User: What surface does this nanobody cover on its target, a NIPSNAP family containing protein from Acidimicrobiia bacterium?

Target sequence: MTAQLRIYDIEEGKLEEFARLVSDHVIPPRLQYGFEIVGTWTIPANNQYCWIVSYEGPLSWEEAVERYYNSPERRNIAFDPDKYITKADLRQLEPI

Starting nanobody: QVQLQESGGGLVQAGGSLRLSCAASGGLSDFAVIAWFRQAPGKAREFAAGINTITGRTDYEDSVKGRFTISRDNAKNTMYLQMNSLKPEDTAVYYCAADTSISKARGIKLRKYNYWGKGTQVTVSS

Structure prediction before any mutation:
């Protein structure tokens, strides 16, 4: 199982709107392309959105990521993430 | 220890095209930002092109805008720089750079990068 922690700082005043957009437009295509969503969180004190995505399918992580990002569902996403995300940090996670 | 490796450099006549490749030993999906820098003889290393891999936002140095295109092929774990309409002033060593985080405050152009390749030579003859 491969998993990645993603931590985003969000534009001031847009955290709840961003969380709704991710739930509505990002999570369903992630699930469609074989990813699992371990969890989603906000960190309101820091105006941050945090989530963990995992993959256990037959492809490599890199192949699954490519299929997702090249998909019509992701390319035609109904909002522009660059309008919301002011900082992002990615961390690969190792199981215990 | 992730290592970046460039390839695809060479000698080309003015007006020609080259496609540079950047591969990462641990995979490109670890990086939130990937960029290309170049260093002409006797000059400082300067930003050429970059991509926020999370949002898809790209940025280009003004002199290459419209001629260079950054793209990726995650199945091959490779980031590309397509360079068209090459000019003698594009002659430089081209470096791939990357980082696991990105911030709008420093952006793609003005940030420091923690991972660097060794560079590939591009020479454009007239």
């Amino acid at each position: 199982m491969t998993a990645q922690l993603r931590i985003y700082d969000i534009e001031e005043g847009k955290l709840e709107e961003f969380a709704r957009l991710v739930s509505d437009h990002v999570i369903p295509p992630r699930l469609q392309y074989g990813f699992e969503i371990v969890g989603t969180w906000t960190i309101p004190a820091n105006n941050q959105y945090c989530w963990i995505v995992s993959y256990e399918g037959p492809l490599s992580w890199e192949e699954a990521v490519e299929r997702y990002y090249n998909s019509p569902e992701r390319r035609n996403i109904a909002f522009d993430p660059d309008k919301y995300i002011t900082k992002a940090d990615l961390r690969q996670l190792e199981p215990i | 220890q992730v290592q970046l490796q460039e390839s695809g450099g060479g000698l080309v006549q003015a007006g020609g095209s080259l496609r540079l490749s950047c591969a990462a030993s641990g995979g490109l999906s670890d990086f939130a930002v990937i960029a290309w820098f170049r260093q002409a003889p006797g000059k400082a290393r300067e930003f050429a092109a970059g991509i926020n891999t999370i949002t898809g936002r790209t940025d280009y140095e003004d002199s290459v805008k419209g001629r260079f295109t950054i793209s990726r092929d995650n199945a091959k774990n490779t980031m590309y720089l397509q360079m068209n309409s090459l000019k003698p002033e594009d002659t430089a060593v081209y470096y791939c750079a990357a980082d696991t985080s990105i911030s709008k405050a420093r952006g793609i152009k003005l940030r420091k990068y923690n991972y660097w390749g060794k560079g590939t030579q591009v020479t454009v003859s007239s």

Reply: CDR3 runs along the target strand from Thr86 to Arg91. CDR2 sits against the target's Tyr8, Arg74, Pro81, Asp82 and Leu90, while CDR1 reaches its Gln4, Gln92 and the helix carrying Trp61 and Glu62. Numbering is sequential along each chain, with no antibody scheme. All structures and binding changes here are computed, and none is confirmed by measurement.

User: The starting nanobody is our reference, the best design so far. Its Leu28 grazes the target's Glu62, and its Asp30 rests against the target's Gln92. What happens to binding with L28Y+D30E?

Reply: It likely drops sharply, and no reliable complex emerges. Both side chains grow, so crowding around CDR1 is possible, but neither can be blamed individually.

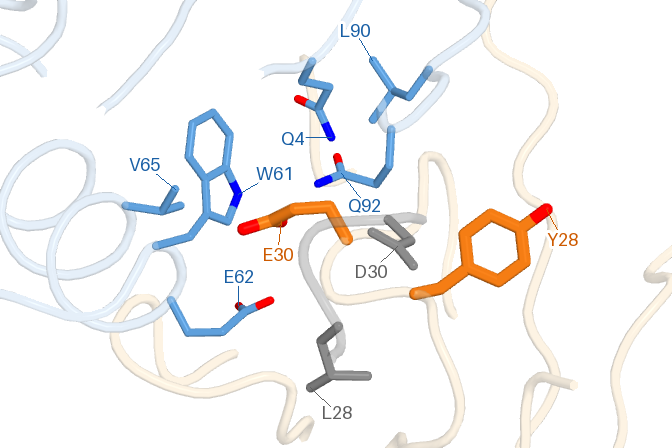
L28Y+D30E overlaid on the reference pose near Glu62 and Gln92, with old side chains gray, new ones orange and target residues blue. Each close-up shows one of several predicted models, with close polar atoms joined by dashes; a bond that most other predictions lack is treated as absent in the text.

User: Binder Ser29 hydrogen-bonds to the target's Gln4, Trp61 and Glu62, and binder Ala32 touches Leu90. Characterise the outcome of S29G+A32G.

Reply: Severely impaired binding is predicted, with no dependable placement. The glycines remove a hydroxyl and a small hydrophobic contact, and may also loosen the loop.

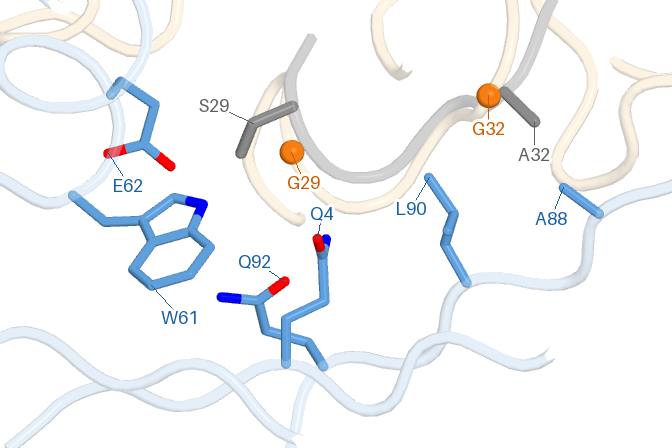
S29G+A32G with the target's Gln4, Trp61, Glu62 and Leu90.

User: In CDR3, Ser101 hydrogen-bonds and packs against the target's Asp89, while Ile102 pairs backbones with its Ala88. Is S101H+I102K a gain, a loss or neutral?

Reply: A large predicted loss, leaving the binding mode uncertain. A bulky ring and a long charged chain may not fit a segment lying so close to the target strand.

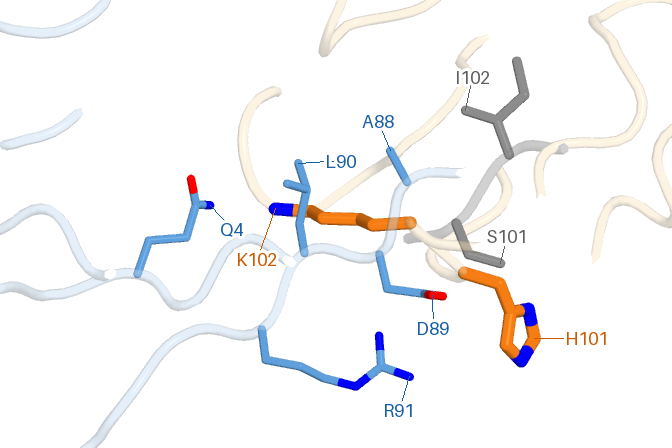
S101H+I102K overlaid on the reference pose beside the target's Ala88 and Asp89.

User: The binder's Phe31 only brushes the target's Leu90. Does F31M make a better binder than the reference?

Reply: No, it is predicted to be far poorer, with no convincing pose. That slight contact doesn't explain the result. Perhaps the aromatic ring supports the shape of CDR1.

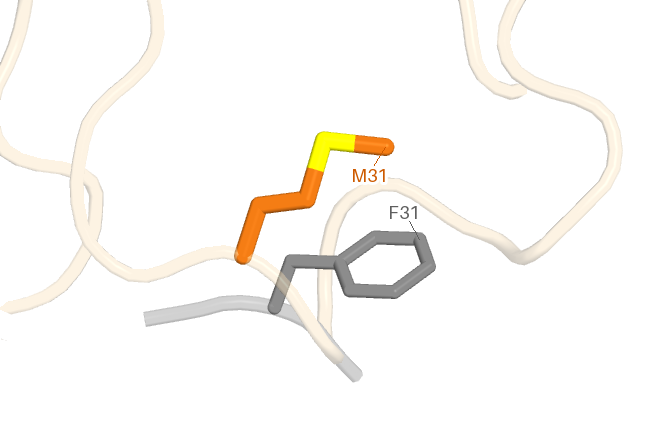
F31M, with no target residue close enough to draw.

User: Binder Gly27 just reaches the target's Glu62. Binder Thr100 pairs backbones with Leu90 and hydrogen-bonds to Arg91. Is G27V+T100V neutral?

Reply: No, it is predicted to be very detrimental, and the complex is unresolved. Valine has threonine's shape without its hydroxyl, and it restricts the backbone more than glycine does. Either could matter.

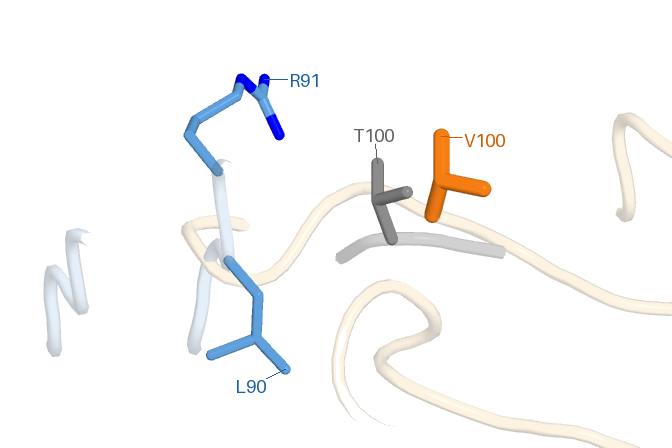
T100V overlaid on the reference pose beside the target's Leu90 and Arg91.

User: What happens with S29N+R57K? Binder Ser29 bonds to the target's Gln4, Trp61 and Glu62, and Arg57 in CDR2 lies against its Asp82.

Reply: Binding likely falls steeply, with no trustworthy arrangement. Asparagine may be too large for serine's niche, or lysine may poorly replace arginine's broad, flat tip.

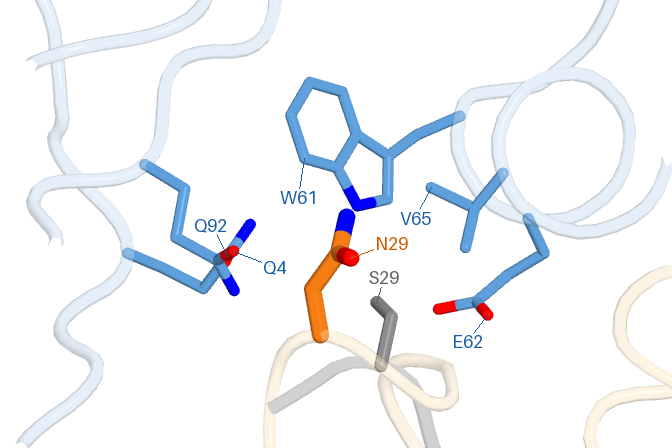
S29N overlaid on the reference pose among the target's Gln4, Trp61 and Glu62.

User: Binder Leu28 skims the target's Glu62. Binder Ile54 nestles against Tyr8 and Leu90, its backbone bonding to the target's Arg74. Characterise L28W+I54L.

Reply: Greatly impaired binding is expected, and the nanobody finds no clear position. Tryptophan adds bulk, while leucine branches farther from the backbone than isoleucine. Either might spoil the fit.

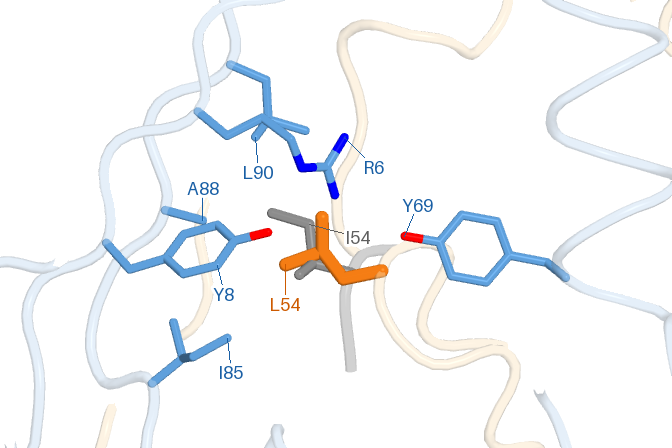
I54L with the target's Tyr8, Ala88 and Leu90.

User: Binder Ile54 has those same contacts, and Ser103 in CDR3 leans on the target's Lys87. How would you label I54V+S103D?

Reply: A predicted gain, and it becomes the reference. Val54 keeps isoleucine's contacts and adds the target's Ala88, while Asp103 still leans on Lys87. Binder Thr55 now touches Ile85. Binder Lys104 trades its salt bridge with Glu11 for one with Asp82, though it no longer packs against that residue. The smaller valine may let CDR2 settle closer, and aspartate may complement Lys87's charge, but the credit cannot be divided.

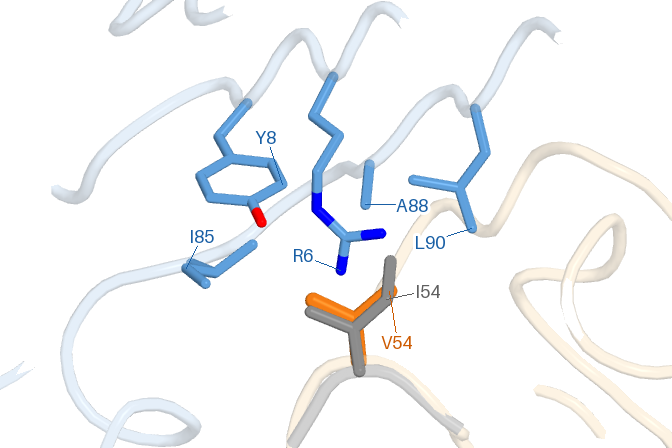
I54V with the target's Tyr8, Ile85, Ala88 and Leu90.

User: Binder Ser29 keeps its bonds and now also touches the target's Val65. Binder Asp30 rests on Gln92, near the like-charged Glu62. Does S29N+D30L beat the new reference?

Reply: No, it is a poorer binder in the prediction. Asn29 keeps Val65 and the backbone bond to Gln4 but loses the bonds to Trp61 and Glu62. Leu30 still rests on Gln92, and binder Val54 loses its bond to the target's Arg74. The missing hydrogen bonds plausibly outweigh any relief from removing the charge.

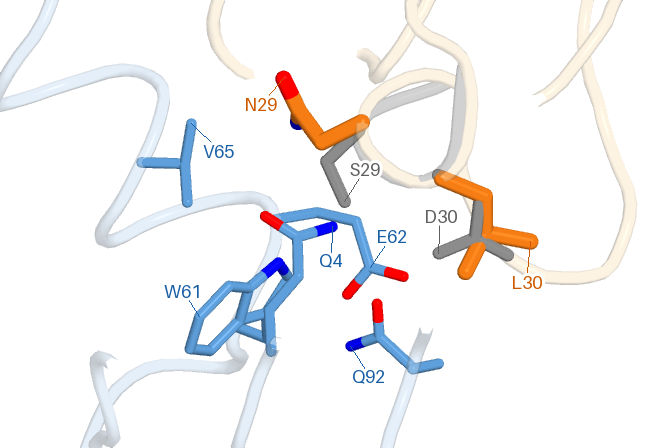
S29N+D30L with the target's Gln4, Trp61, Glu62, Val65 and Gln92.

User: Is S29N+V54S neutral? It replaces that same well-connected serine, plus the binder valine lying against the target's Tyr8, Ala88 and Leu90.

Reply: No, it is computed to be strongly detrimental, with no credible complex. Asn29 still allows a pose in the previous step, so suspicion falls on putting a small polar serine against a hydrophobic patch, though that substitution isn't isolated.

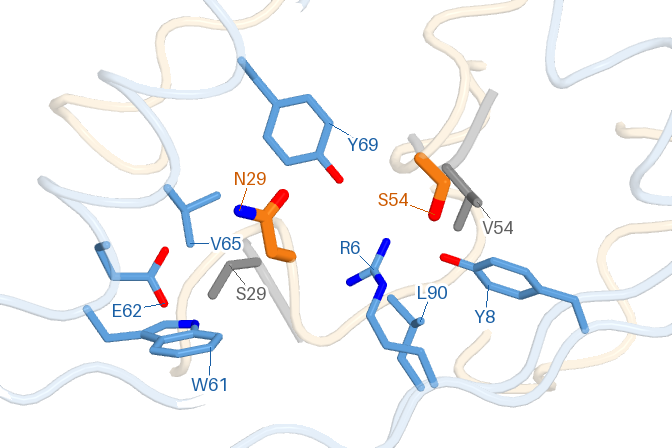
S29N+V54S overlaid on the reference pose near the target's Tyr8, Trp61, Glu62 and Leu90.

User: Binder Thr55 touches the target's Pro81, Asp82 and Ile85, and hydrogen-bonds to Asp82. What happens with T55H?

Reply: Binding likely goes far down, and the pose becomes unreliable. Threonine offers a hydroxyl and a methyl in little space, and histidine's ring probably cannot reproduce that fit.

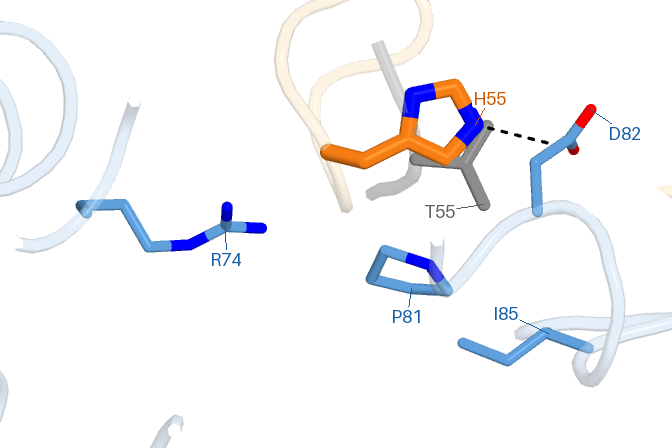
T55H with the target's Pro81, Asp82 and Ile85.

User: Characterise V54L+T55R, which replaces both that threonine and the binder valine against the target's Tyr8, Ala88 and Leu90.

Reply: Heavily impaired predicted binding, without a settled pose. Arginine could in principle pair with the target's Asp82, but enlarging both neighbours probably overfills the space under CDR2.

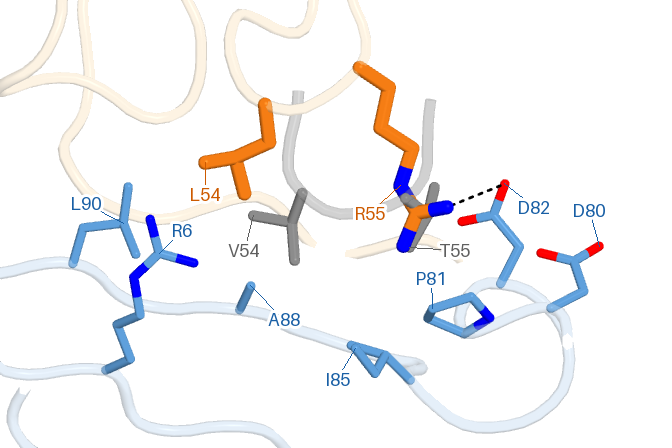
V54L+T55R with the target's Pro81, Asp82, Ile85, Ala88 and Leu90.

User: Binder Gly27 lightly contacts the target's Glu62, and Val54 occupies the patch by Tyr8 and Leu90. Gain, loss or neutral for G27N+V54E?

Reply: A large modelled loss, with no well-defined complex. Burying glutamate's charge against hydrophobic residues would be costly, although losing the glycine may contribute too.

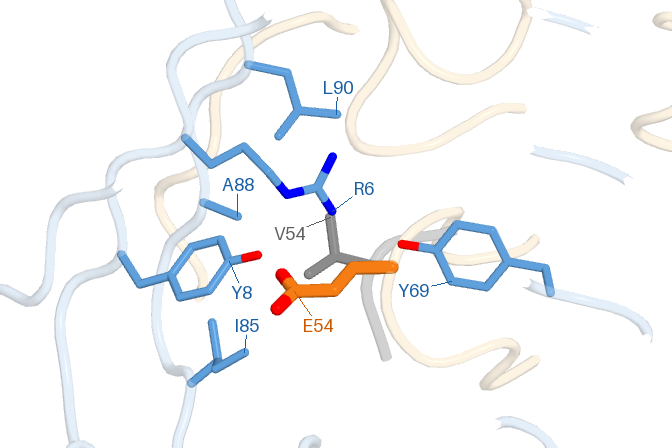
V54E overlaid on the reference pose near the target's Tyr8, Ala88 and Leu90.

User: Does V54W alone give a better binder, with tryptophan taking valine's place against the target's Tyr8, Ala88 and Leu90?

Reply: No, a far poorer one is predicted, and its placement is doubtful. Hydrophobicity alone seems insufficient here, since the indole ring is probably too large for the site.

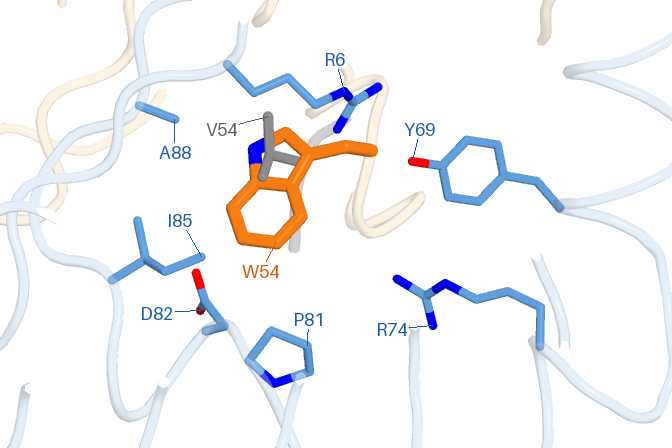
V54W with the target's Arg6, Tyr69, Ile85 and Ala88.

User: Binder Asp30 rests on the target's Gln92, close to the negative Glu62. Is D30N a neutral change?

Reply: No, it is predicted to be beneficial, and it joins the reference. Asn30 stays against Gln92 and now hydrogen-bonds to it and to Gln4. Binder Ser101 gains a bond to the backbone of Ala88 while ceasing to pack against Asp89, and the binder's framework Asn74 reaches Val65. The amide likely helps by removing repulsion and adding a hydrogen-bond donor at nearly the same size.

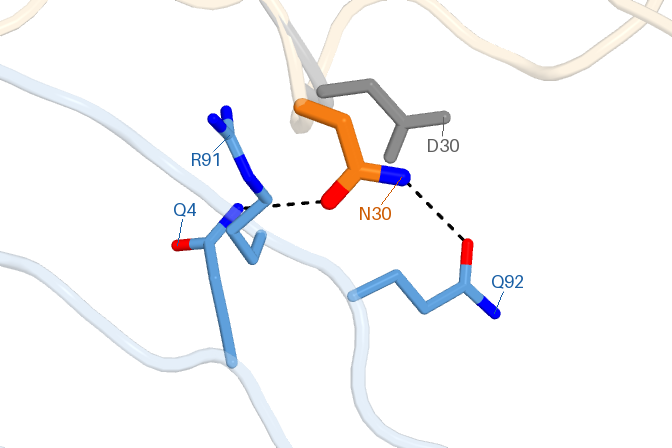
D30N with the target's Gln4, Arg91 and Gln92.

User: Binder Ile102 now packs against the target's Ala88 as well as pairing backbones with it. What happens with I102L?

Reply: Binding likely goes down. Leu102 keeps the backbone pairing but loses the packing, and binder Ser101 loses its bond to Ala88. Branching next to the backbone, which leucine lacks, may favor the extended shape of this segment.

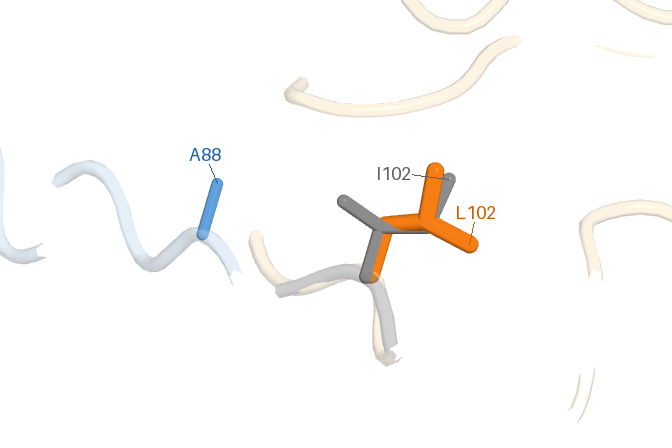
I102L beside the target's Ala88.

User: Characterise I102V, which replaces the same isoleucine against the target's Ala88.

Reply: Essentially unchanged predicted binding, so the reference keeps isoleucine. Val102 retains both the pairing and the packing. Binder Lys104 regains its salt bridge with Glu11, while Asp103 leaves Lys87. This fits the idea that the branch position matters more than isoleucine's extra carbon.

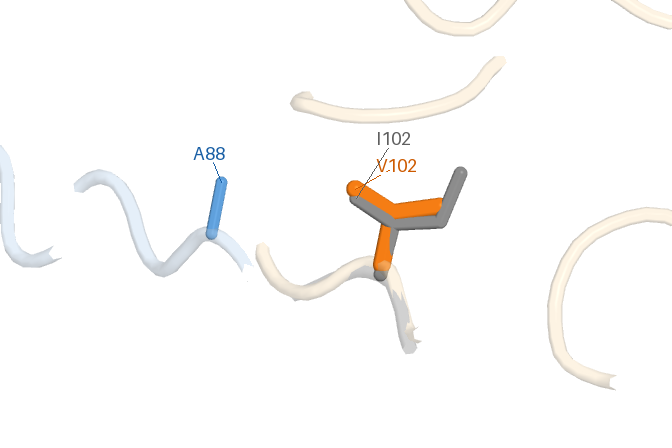
I102V beside the target's Ala88.

User: Binder Val54 touches the target's Tyr8, Ala88 and Leu90 and bonds to its Arg74, while binder Asp103 leans on Lys87. How would you label V54I+D103N?

Reply: A predicted loss. Ile54 gives up Ala88 but keeps the rest, and Asn103 still touches Lys87. Binder Thr55 loses Ile85, Arg57 stops packing against Asp82, and Asn30 loses its bond to Gln92. The larger isoleucine may hold CDR2 slightly away, but the charge at binder position 103 disappears too, so the causes remain entangled.

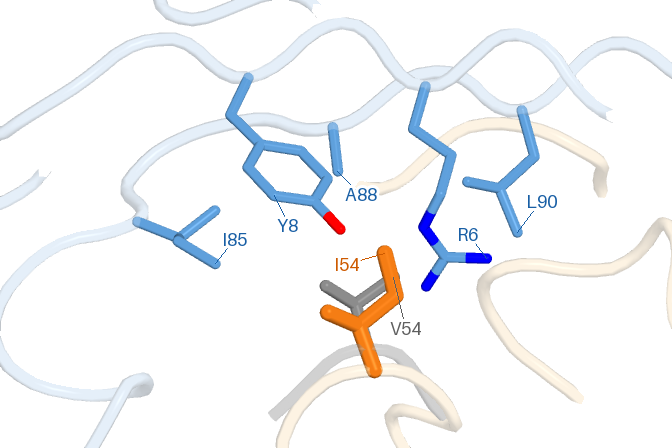
V54I with the target's Tyr8, Ile85, Ala88 and Leu90.

User: Which design comes out best overall?

Reply: The one carrying D30N+I54V+S103D. It is predicted to bind far better than the start, with a confidently modelled interface.

Final nanobody: QVQLQESGGGLVQAGGSLRLSCAASGGLSNFAVIAWFRQAPGKAREFAAGINTVTGRTDYEDSVKGRFTISRDNAKNTMYLQMNSLKPEDTAVYYCAADTSIDKARGIKLRKYNYWGKGTQVTVSS

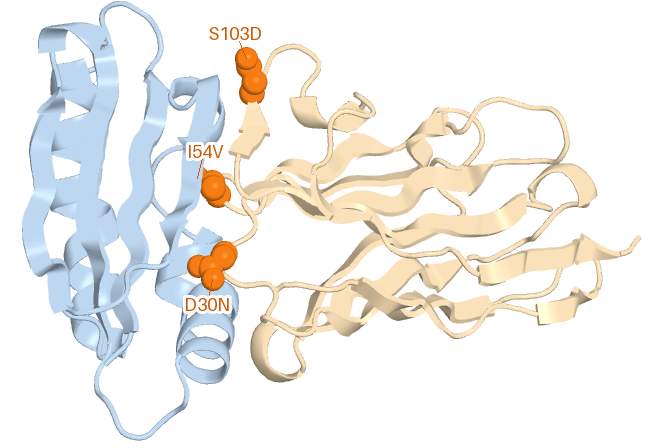
The final complex, with the target pale blue, the binder pale orange and the side chains that differ from the start as orange spheres.

User: What does this target want from a binder?

Reply: The predictions favor compact side chains that fit closely. In CDR3, binder Thr100, Ile102 and Lys104 pair backbones with the target's Leu90, Ala88 and Thr86. Position 102 suits isoleucine or valine, Ser101 bonds to Asp89, and Lys104 forms a salt bridge with Asp82. Asp103 beside the target's Lys87 may help, though it is never changed alone.

In CDR2, they favor a small, branched hydrophobic residue at 54, such as valine, against the target's Tyr8, Ala88 and Leu90. Next to it, they favor threonine at 55, with Arg57 also engaging the target's Asp82. In CDR1, they favor serine at 29 by the target's Trp61, phenylalanine at 31, and a neutral amide at 30 that bonds to the target's Gln4 and Gln92.

They argue against large rings at binder positions 54 and 55, leucine at 102, methionine at 31 and a negative charge at 30. Polar residues at 54 and extra bulk at 27 or 28 also look unpromising, though that evidence comes only from paired substitutions.